# Design review: an antibody Fv against a HigA antitoxin

Target, a HigA family addiction module antitoxin from Coriobacteriaceae (possibly one domain): MSGLSISAQLQRGDSQLAPVTPGEPLVEELLVPMGVSQHRLAQEAGIPERRINRMVLSQCPVTADIDFRLCRFFGLSDGYWLRAQAVYDVDAA

Starting Fv: VH: QVHLVQSGAEVKKPGASVKVSCKASGYNFTRRALHWVRQAPGQRLEWMGWILPSLGITRYSQKFQDRVTITRDTSASTAYMELSSLRSEDTAVYYCALLNVDEGIPSLDIWGQGTMVTVSS VL: DIVMTQSPDSLAVSLGERATINCKSSQNVDYNNNGNDLLAWYQQKPGQPPKLLFYWASTRYSGVPDRFSGSGSGTDFTLTISSLQAEDVAVYYCHQQDGLLSTFGGGTKVEIK

In silico complex, binder last:
């Protein structure tokens, strides 16, 4: 169970815990605390809801377009989600 | 026990700024959005904005967006609301409140005790 | 912004009688399109912060007495106190939040007749 921010995930380094997908902090550390559903996120960010669902389930990688739209919605620096994906890809290998 | 404690009452002159603090305890500070709501004497509740403490993400009411800044210090589990260019109509009790996320309940279940801010010449 | 309109502004009810408070939103508040209206009710007594009574329009928050009930959907909502007690004298607010922005109704003051 991830309760860690994406920043904390990126700084932990060692994989003593199971790899954390980008979808886990999206849901656990942003959407749930904000009270925003994946449906509402899809509407506001201009991303098909199915695409959000697949990202959360780790069924597709974060793309540059998805990263851009999520970063604009949340007010995060460009590449935030791409970096989270890269950390996950390394840990899962 | 989840608990919010706000800073004490303030008296300010028009044109000044006020910064109210809200110290949280009893839960993971980063897991719940923290809202600010004010109430002028005898008036309705007015929502001002919220902060998501993990990353400092905020949203503001359109009415206040030009004058309000909500921040936090995660190491101190404390949120702040700063209102600038104060006017007499900003005289109010300012509350912090937590969005309940347990079991997906999207409602403000825990409230601070309130901070009276009086703006007078 | 979504407007939340409460009626009446105030109401006086005899002890043991029914109090009915209405709230109308300018837009449908089922923002997630899942049947859960993002509508809450709060009670506020003088000198105290508000207390949550209901969320999702009709779901009772922990510790709220059975005499309170919430109902309605879409844009029209009702808070009912089936048998008013002295400790129920308060101002009652409806509240919507869409995950991004939030609005309170104007409040309904309930007094003993």
């Amino acid at each position: 169970m991830s309760g860690l921010s994406i920043s904390a995930q990126l700084q932990r380094g060692d994989s003593q815990l199971a790899p954390v997908t980008p979808g886990e902090p999206l849901v656990e550390e942003l959407l749930v605390p904000m009270g925003v559903s994946q449906h509402r996120l899809a509407q506001e960010a201009g991303i098909p809801e199915r695409r959000i669902n697949r990202m959360v389930l780790s069924q597709c990688p974060v793309t540059a377009d998805i990263d851009f739209r999520l970063c604009r919605f949340f007010g995060l620096s460009d590449g935030y989600w791409l970096r989270a994906q890269a950390v996950y890809d390394v840990d899962a290998a | 026990q989840v608990h919010l404690v706000q800073s004490g009452a303030e008296v300010k002159k028009p044109g000044a700024s006020v910064k109210v603090s809200c110290k949280a305890s009893g839960y993971n500070f980063t897991r719940r959005a923290l809202h600010w709501v004010r109430q002028a004497p005898g008036q309705r509740l007015e929502w001002m904005g919220w902060i998501l403490p993990s990353l400092g993400i905020t949203r503001y009411s359109q009415k206040f967006q030009d004058r309000v800044t909500i921040t936090r210090d995660t190491s101190a589990s404390t949120a702040y609301m700063e209102l600038s260019s104060l006017r007499s109509e900003d005289t109010a009790v300012y509350y912090c409140a937590l969005l309940n996320v347990d079991e997906g309940i999207p409602s403000l279940d825990i409230w601070g005790q309130g901070t009276m801010v009086t703006v007078s010449s | 912004d979504i407007v939340m309109t409460q009626s009446p502004d105030s109401l006086a009810v005899s002890l043991g009688e029914r109090a009915t408070i209405n709230c109308k939103s300018s837009q449908n508040v089922d923002y997630n399109n899942n049947g859960n209206d993002l509508l809450a009710w709060y009670q506020q007594k003088p000198g105290q912060p508000p207390k949550l009574l209901f969320y999702w329009a009709s779901t009772r928050y922990s510790g709220v007495p059975d005499r309170f009930s919430g109902s309605g959907s879409g844009t029209d909502f009702t808070l009912t106190i089936s048998s008013l007690q002295a400790e129920d004298v308060a101002v009652y607010y409806c509240h919507q939040q869409d995950g991004l922005l939030s609005t309170f109704g104007g409040g309904t003051k309930v007094e003993i007749k």

The site is a mostly helical surface spanning target residues 27–44 and 73–80. The heavy chain (HC) covers its hydrophobic part, including P33, M34 and F74, while the light chain (LC) meets S37, R40, E44 and F73. Binder residues carry HC or LC, target residues are unprefixed, and numbering is sequential along each chain.

Every structure and binding verdict here comes from prediction, not measurement. Each design is compared with the baseline, the best design so far.

## 1. HC T30I + HC R32E + HC L55A + LC L100F

As a result of these four swaps, much predicted affinity is lost. Originally, HC L55 lies against L76 and Y80, LC L100 meets E44 and F73, HC R32 grazes P33, and HC T30 has no stable contact. The variant cannot be placed reliably, and no single swap can be blamed.

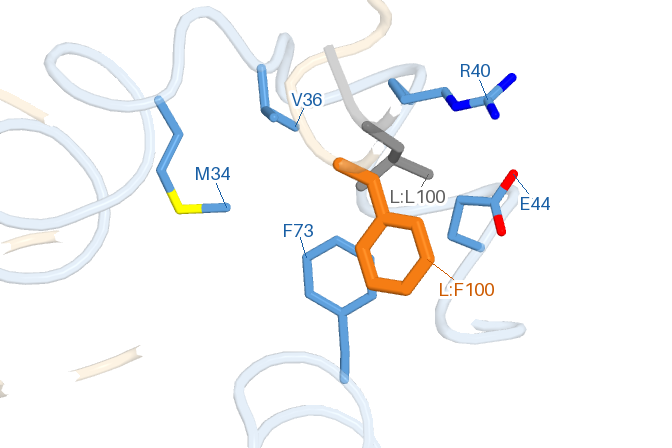
LC L100F beside M34, V36, R40, E44 and F73, with the old side chain gray, the new one orange and target residues blue. Dashes in these pictures mark polar contacts in a single prediction; the text follows the consensus of the predictions, so the two can differ.

## 2. HC A33Y + HC L55M

In the computational screen, this pair is predicted to weaken binding. HC A33, in CDR-H1, shares a backbone hydrogen bond with P33, and tyrosine may crowd that close approach. Methionine keeps HC 55 hydrophobic but more flexible. With no dependable pose, their effects remain unclear.

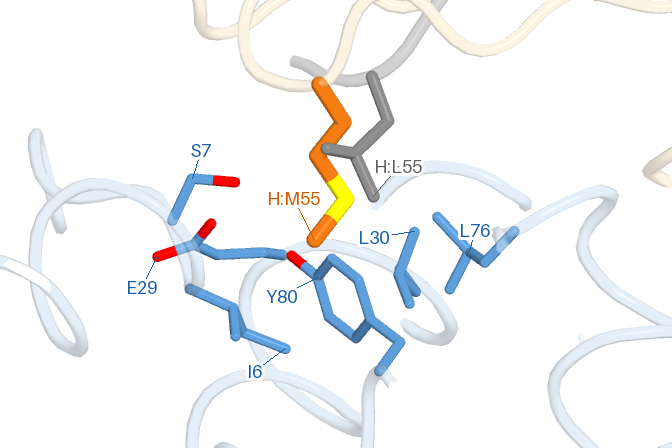
HC L55M near E29, L30, L76 and Y80.

## 3. HC R31W

Predicted binding under HC R31W is severely impaired. The arginine only brushes P33, and the variant has no trustworthy pose, so contacts do not explain the drop. Added bulk or lost positive charge could be responsible.

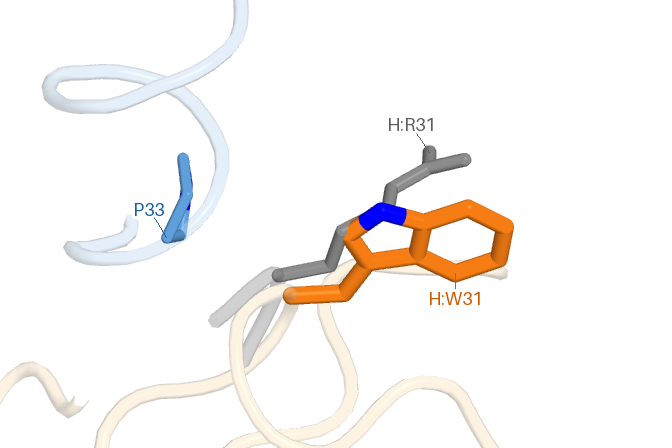
HC R31W beside P33.

## 4. HC R32E

Taking HC R32E alone, modelled binding worsens. This arginine also just skims P33, and the new pose is uncertain. An acid may be unwelcome in a loop approaching E28 and E29.

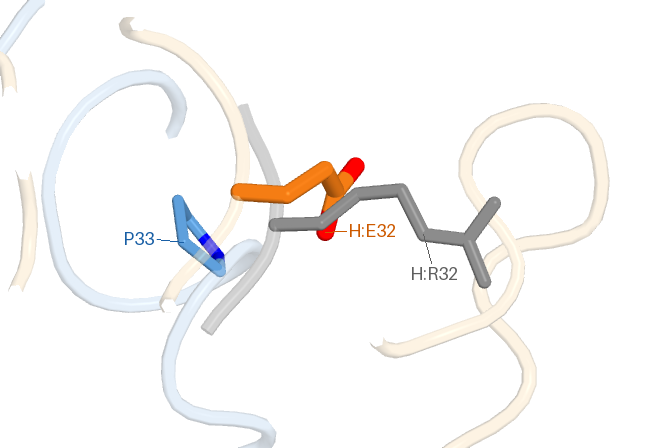
HC R32E beside P33.

## 5. HC S54Y + HC L55Y + HC I57H + HC V101D

Next to the baseline, this variant is predicted to bind far worse. In CDR-H2, HC S54 grazes E29, HC L55 meets L76 and Y80, and HC I57 rests on F74. In CDR-H3, HC V101 covers V32 and P33. Making HC 57 and HC 101 polar could spoil two hydrophobic contacts, but no reliable pose confirms this.

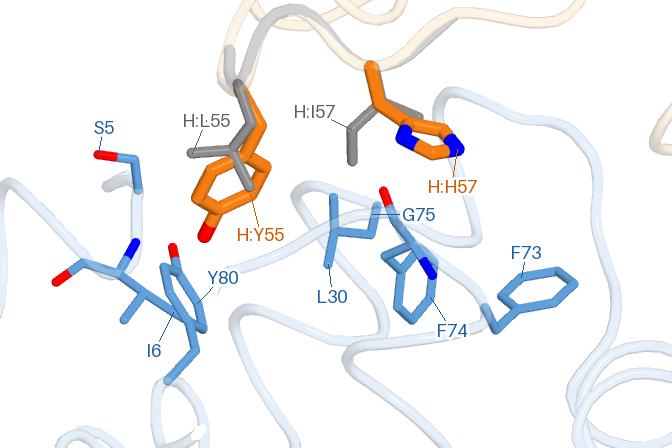
HC L55Y and HC I57H laid onto the baseline pose, near L30, F73, F74 and Y80.

## 6. HC R32W + LC G99Y

With these two swaps, predicted affinity falls. LC G99, in CDR-L3, lightly touches M34, G35 and V36, where a ring may not fit. HC R32 also loses its charge, and the unresolved pose leaves either explanation open.

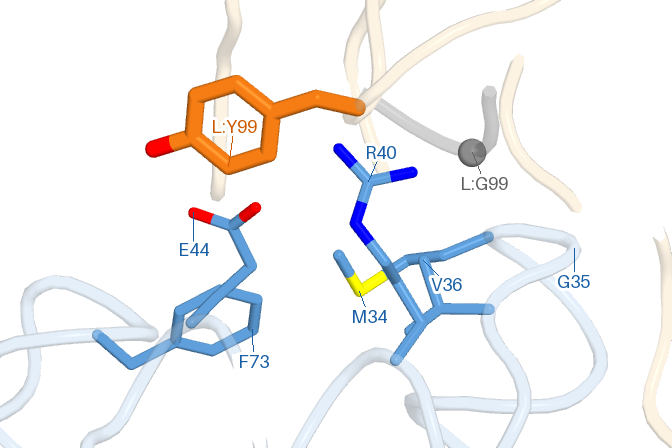
LC G99Y laid onto the baseline pose, near M34, G35, V36 and R40.

## 7. LC N33D

The screen predicts that LC N33D strengthens binding. The CDR-L1 asparagine grazes H39, whereas the aspartate sits near E49, a like charge that cannot explain the gain. LC Y31 now packs against H39 while LC N32 loses its hydrogen bond to S37, suggesting an indirect benefit from loop adjustment. This becomes the baseline.

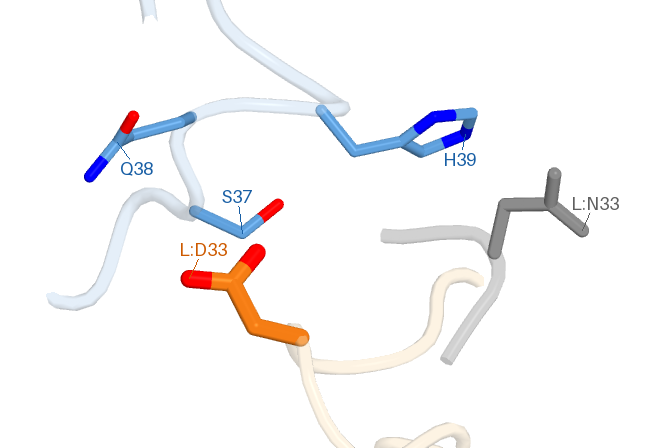
LC N33D near S37, Q38 and H39, with the old binder laid onto the new pose.

## 8. HC V101E + LC D33L

Binding under this pair is predicted to suffer. Where valine covers V32 and P33, HC E101 hardly reaches V32, as might be expected of a charge facing nonpolar residues. LC L33 removes the like-charge pairing with E49 but finds no lasting contact. Either swap could contribute.

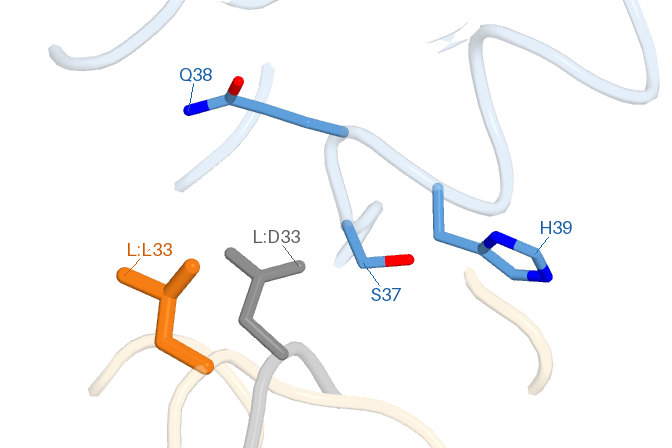
LC D33L near S37, Q38 and H39.

## 9. HC R59L + LC D33S

For this pair, computed binding worsens sharply. Leucine cannot supply the hydrogen bond from HC R59 to the F73 backbone, and LC S33 makes no stable contact. The pose shifts and HC I57 leaves F74. HC R59 may anchor CDR-H2, though its swap is not isolated.

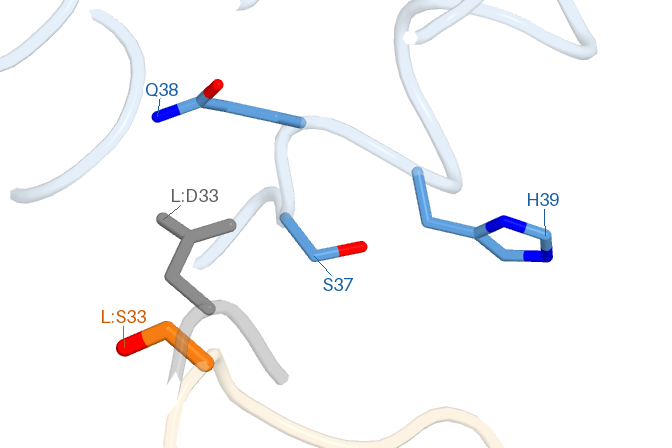
LC D33S near S37, Q38 and H39.

## 10. LC D30H

Compared with the baseline, the LC D30H variant is predicted to bind worse. The aspartate lies against R40, a natural partner for an acid, while histidine makes no consistent contact. LC Y31 moves from H39 to S37, and HC R31 loses a hydrogen bond to the E28 backbone. The acid probably helps position the binder.

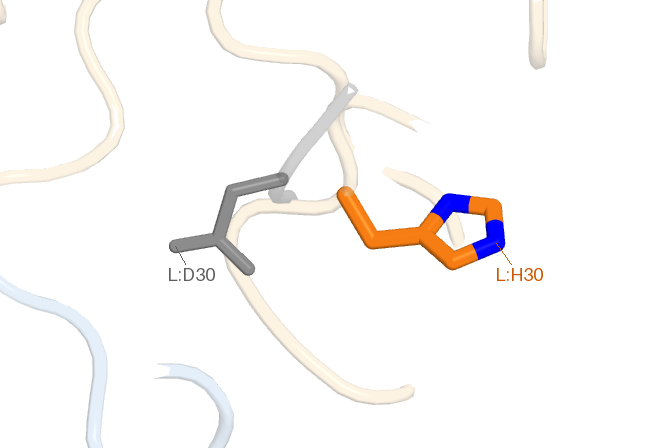
LC D30H, with the old binder laid onto the new pose and no target residue close enough to draw.

## 11. HC N28Y + HC R32I + HC V101H + HC D102W

These four swaps cost a great deal of predicted affinity. HC N28 and HC D102 have no stable contacts to lose, but HC V101 covers V32 and P33, and HC R32 grazes P33. Three new rings may crowd the loops, although no credible pose emerges to check this.

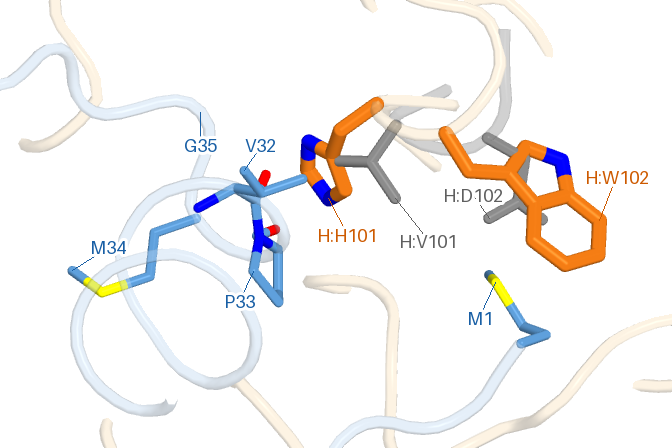
HC V101H and HC D102W laid onto the baseline pose, near V32, P33, M34 and G35.

## 12. HC A33E

In the screen, HC A33E is predicted to weaken binding greatly. Alanine lets the backbone hydrogen-bond to P33, whereas the glutamate variant cannot be placed with confidence. Together with design 2, this suggests little room for a larger side chain.

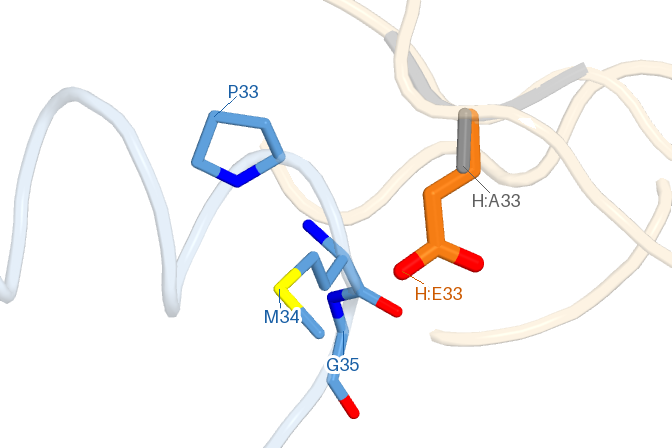
HC A33E laid onto the baseline pose, near P33, M34 and G35.

## 13. HC L55Y + HC E103N

Predicted binding under this pair is improved. In the baseline, HC L55 only skims L30, L76 and Y80. Tyrosine packs against all three plus E29, and hydrogen-bonds to E29 and Y80, so its ring and hydroxyl suit this mixed surface. LC D33 also settles against S37.

HC 103 has no stable contact before or after. Tyrosine is thus the likelier contributor, though removing an acid may help, and it also appears in the much weaker design 5. Both swaps enter the baseline.

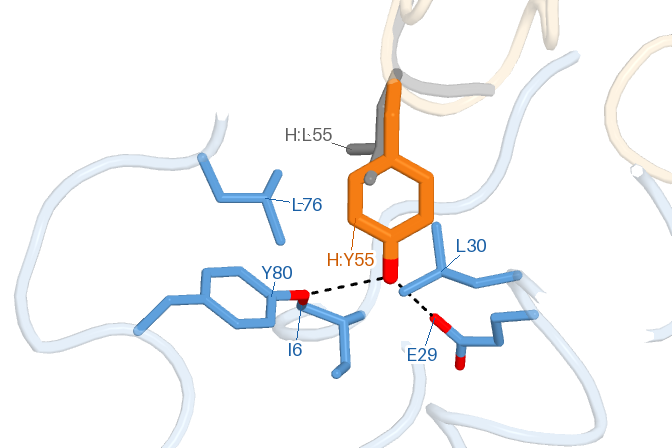
HC L55Y among I6, E29, L30, L76 and Y80.

## 14. HC S107T

With HC S107T, modelled binding holds about level. Neither small hydroxyl side chain engages the target from this CDR-H3 position. LC D33 loses its S37 contact at no evident cost, and the baseline keeps serine.

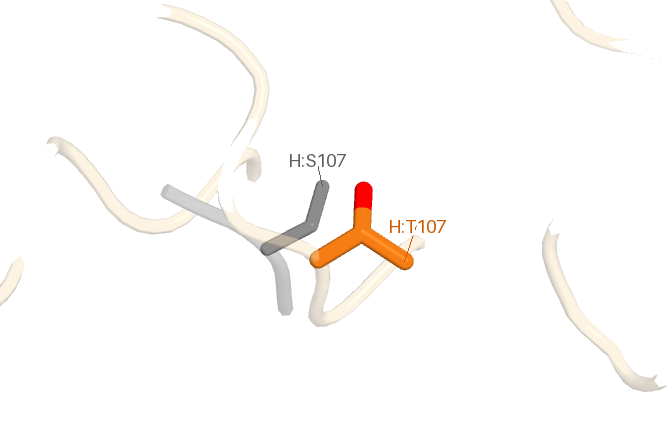
HC S107T, with no target residue close enough to draw.

## 15. HC R31K + HC I105R + HC L108E + LC N32D

Next to the baseline, this variant is predicted to bind better. HC I105 has no stable contact, but arginine there forms a salt bridge with E28 and lies against V32. HC K31 stays positive and still grazes P33, though no longer E28. LC 32 brushes S37 either way, and HC 108 remains unengaged.

The pose shifts: HC D102 and HC N103 now pack against V32, with HC N103 adding a backbone hydrogen bond. HC A33 loses its bond to P33, and HC V101 leaves V32 and P33. The salt bridge plausibly helps, but the four swaps share the credit and all are kept.

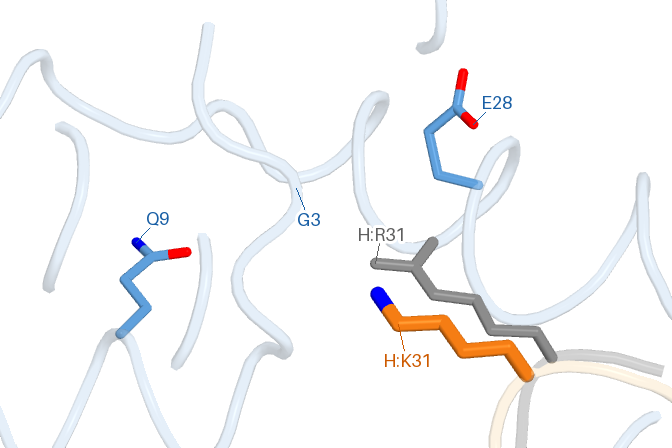
HC R31K near G3, Q9 and E28.

## The best design

Design 15 is best overall, with a confidently modelled interface and far better predicted binding than the start. It carries HC R31K + HC L55Y + HC E103N + HC I105R + HC L108E + LC N32D + LC N33D.

Final Fv: VH: QVHLVQSGAEVKKPGASVKVSCKASGYNFTKRALHWVRQAPGQRLEWMGWILPSYGITRYSQKFQDRVTITRDTSASTAYMELSSLRSEDTAVYYCALLNVDNGRPSEDIWGQGTMVTVSS VL: DIVMTQSPDSLAVSLGERATINCKSSQNVDYDDNGNDLLAWYQQKPGQPPKLLFYWASTRYSGVPDRFSGSGSGTDFTLTISSLQAEDVAVYYCHQQDGLLSTFGGGTKVEIK

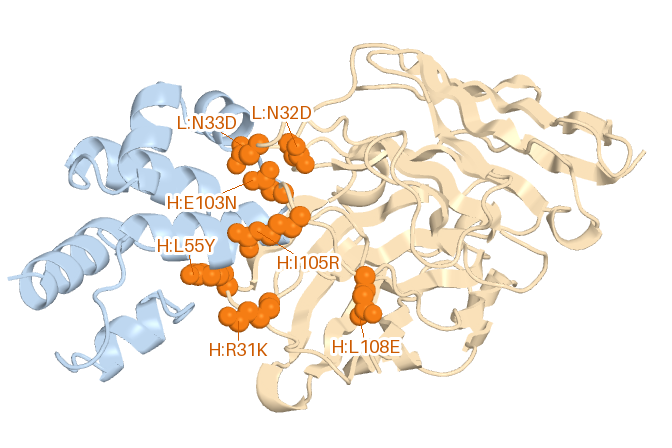
The final complex, with the target pale blue, the binder pale orange and side chains that differ from the start as orange spheres.

## What the target wants

The predictions favor hydrophobic cover for L30, P33, M34, F73 and F74, supplied by HC W50, HC L52, HC I57 and LC L100. Beside it, they favor tyrosine at HC 55, bonding to E29 and Y80, and arginine at HC 59, bonding to the F73 backbone.

Around that patch, the favored charges are complementary: HC R105 meets E28, and LC D30 and LC D98 meet R40. HC D102 and HC N103 cover V32, LC Y31 rests on H39, and LC D33 bonds to the Q38 backbone.

Single swaps argue against tryptophan at HC 31, glutamate at HC 32 or HC 33, and histidine at LC 30. Combined swaps suggest, less firmly, avoiding bulk at HC 33 and LC 99, polar residues at HC 101, and removal of HC R59. Even residues that hardly touch this target can matter greatly to predicted binding.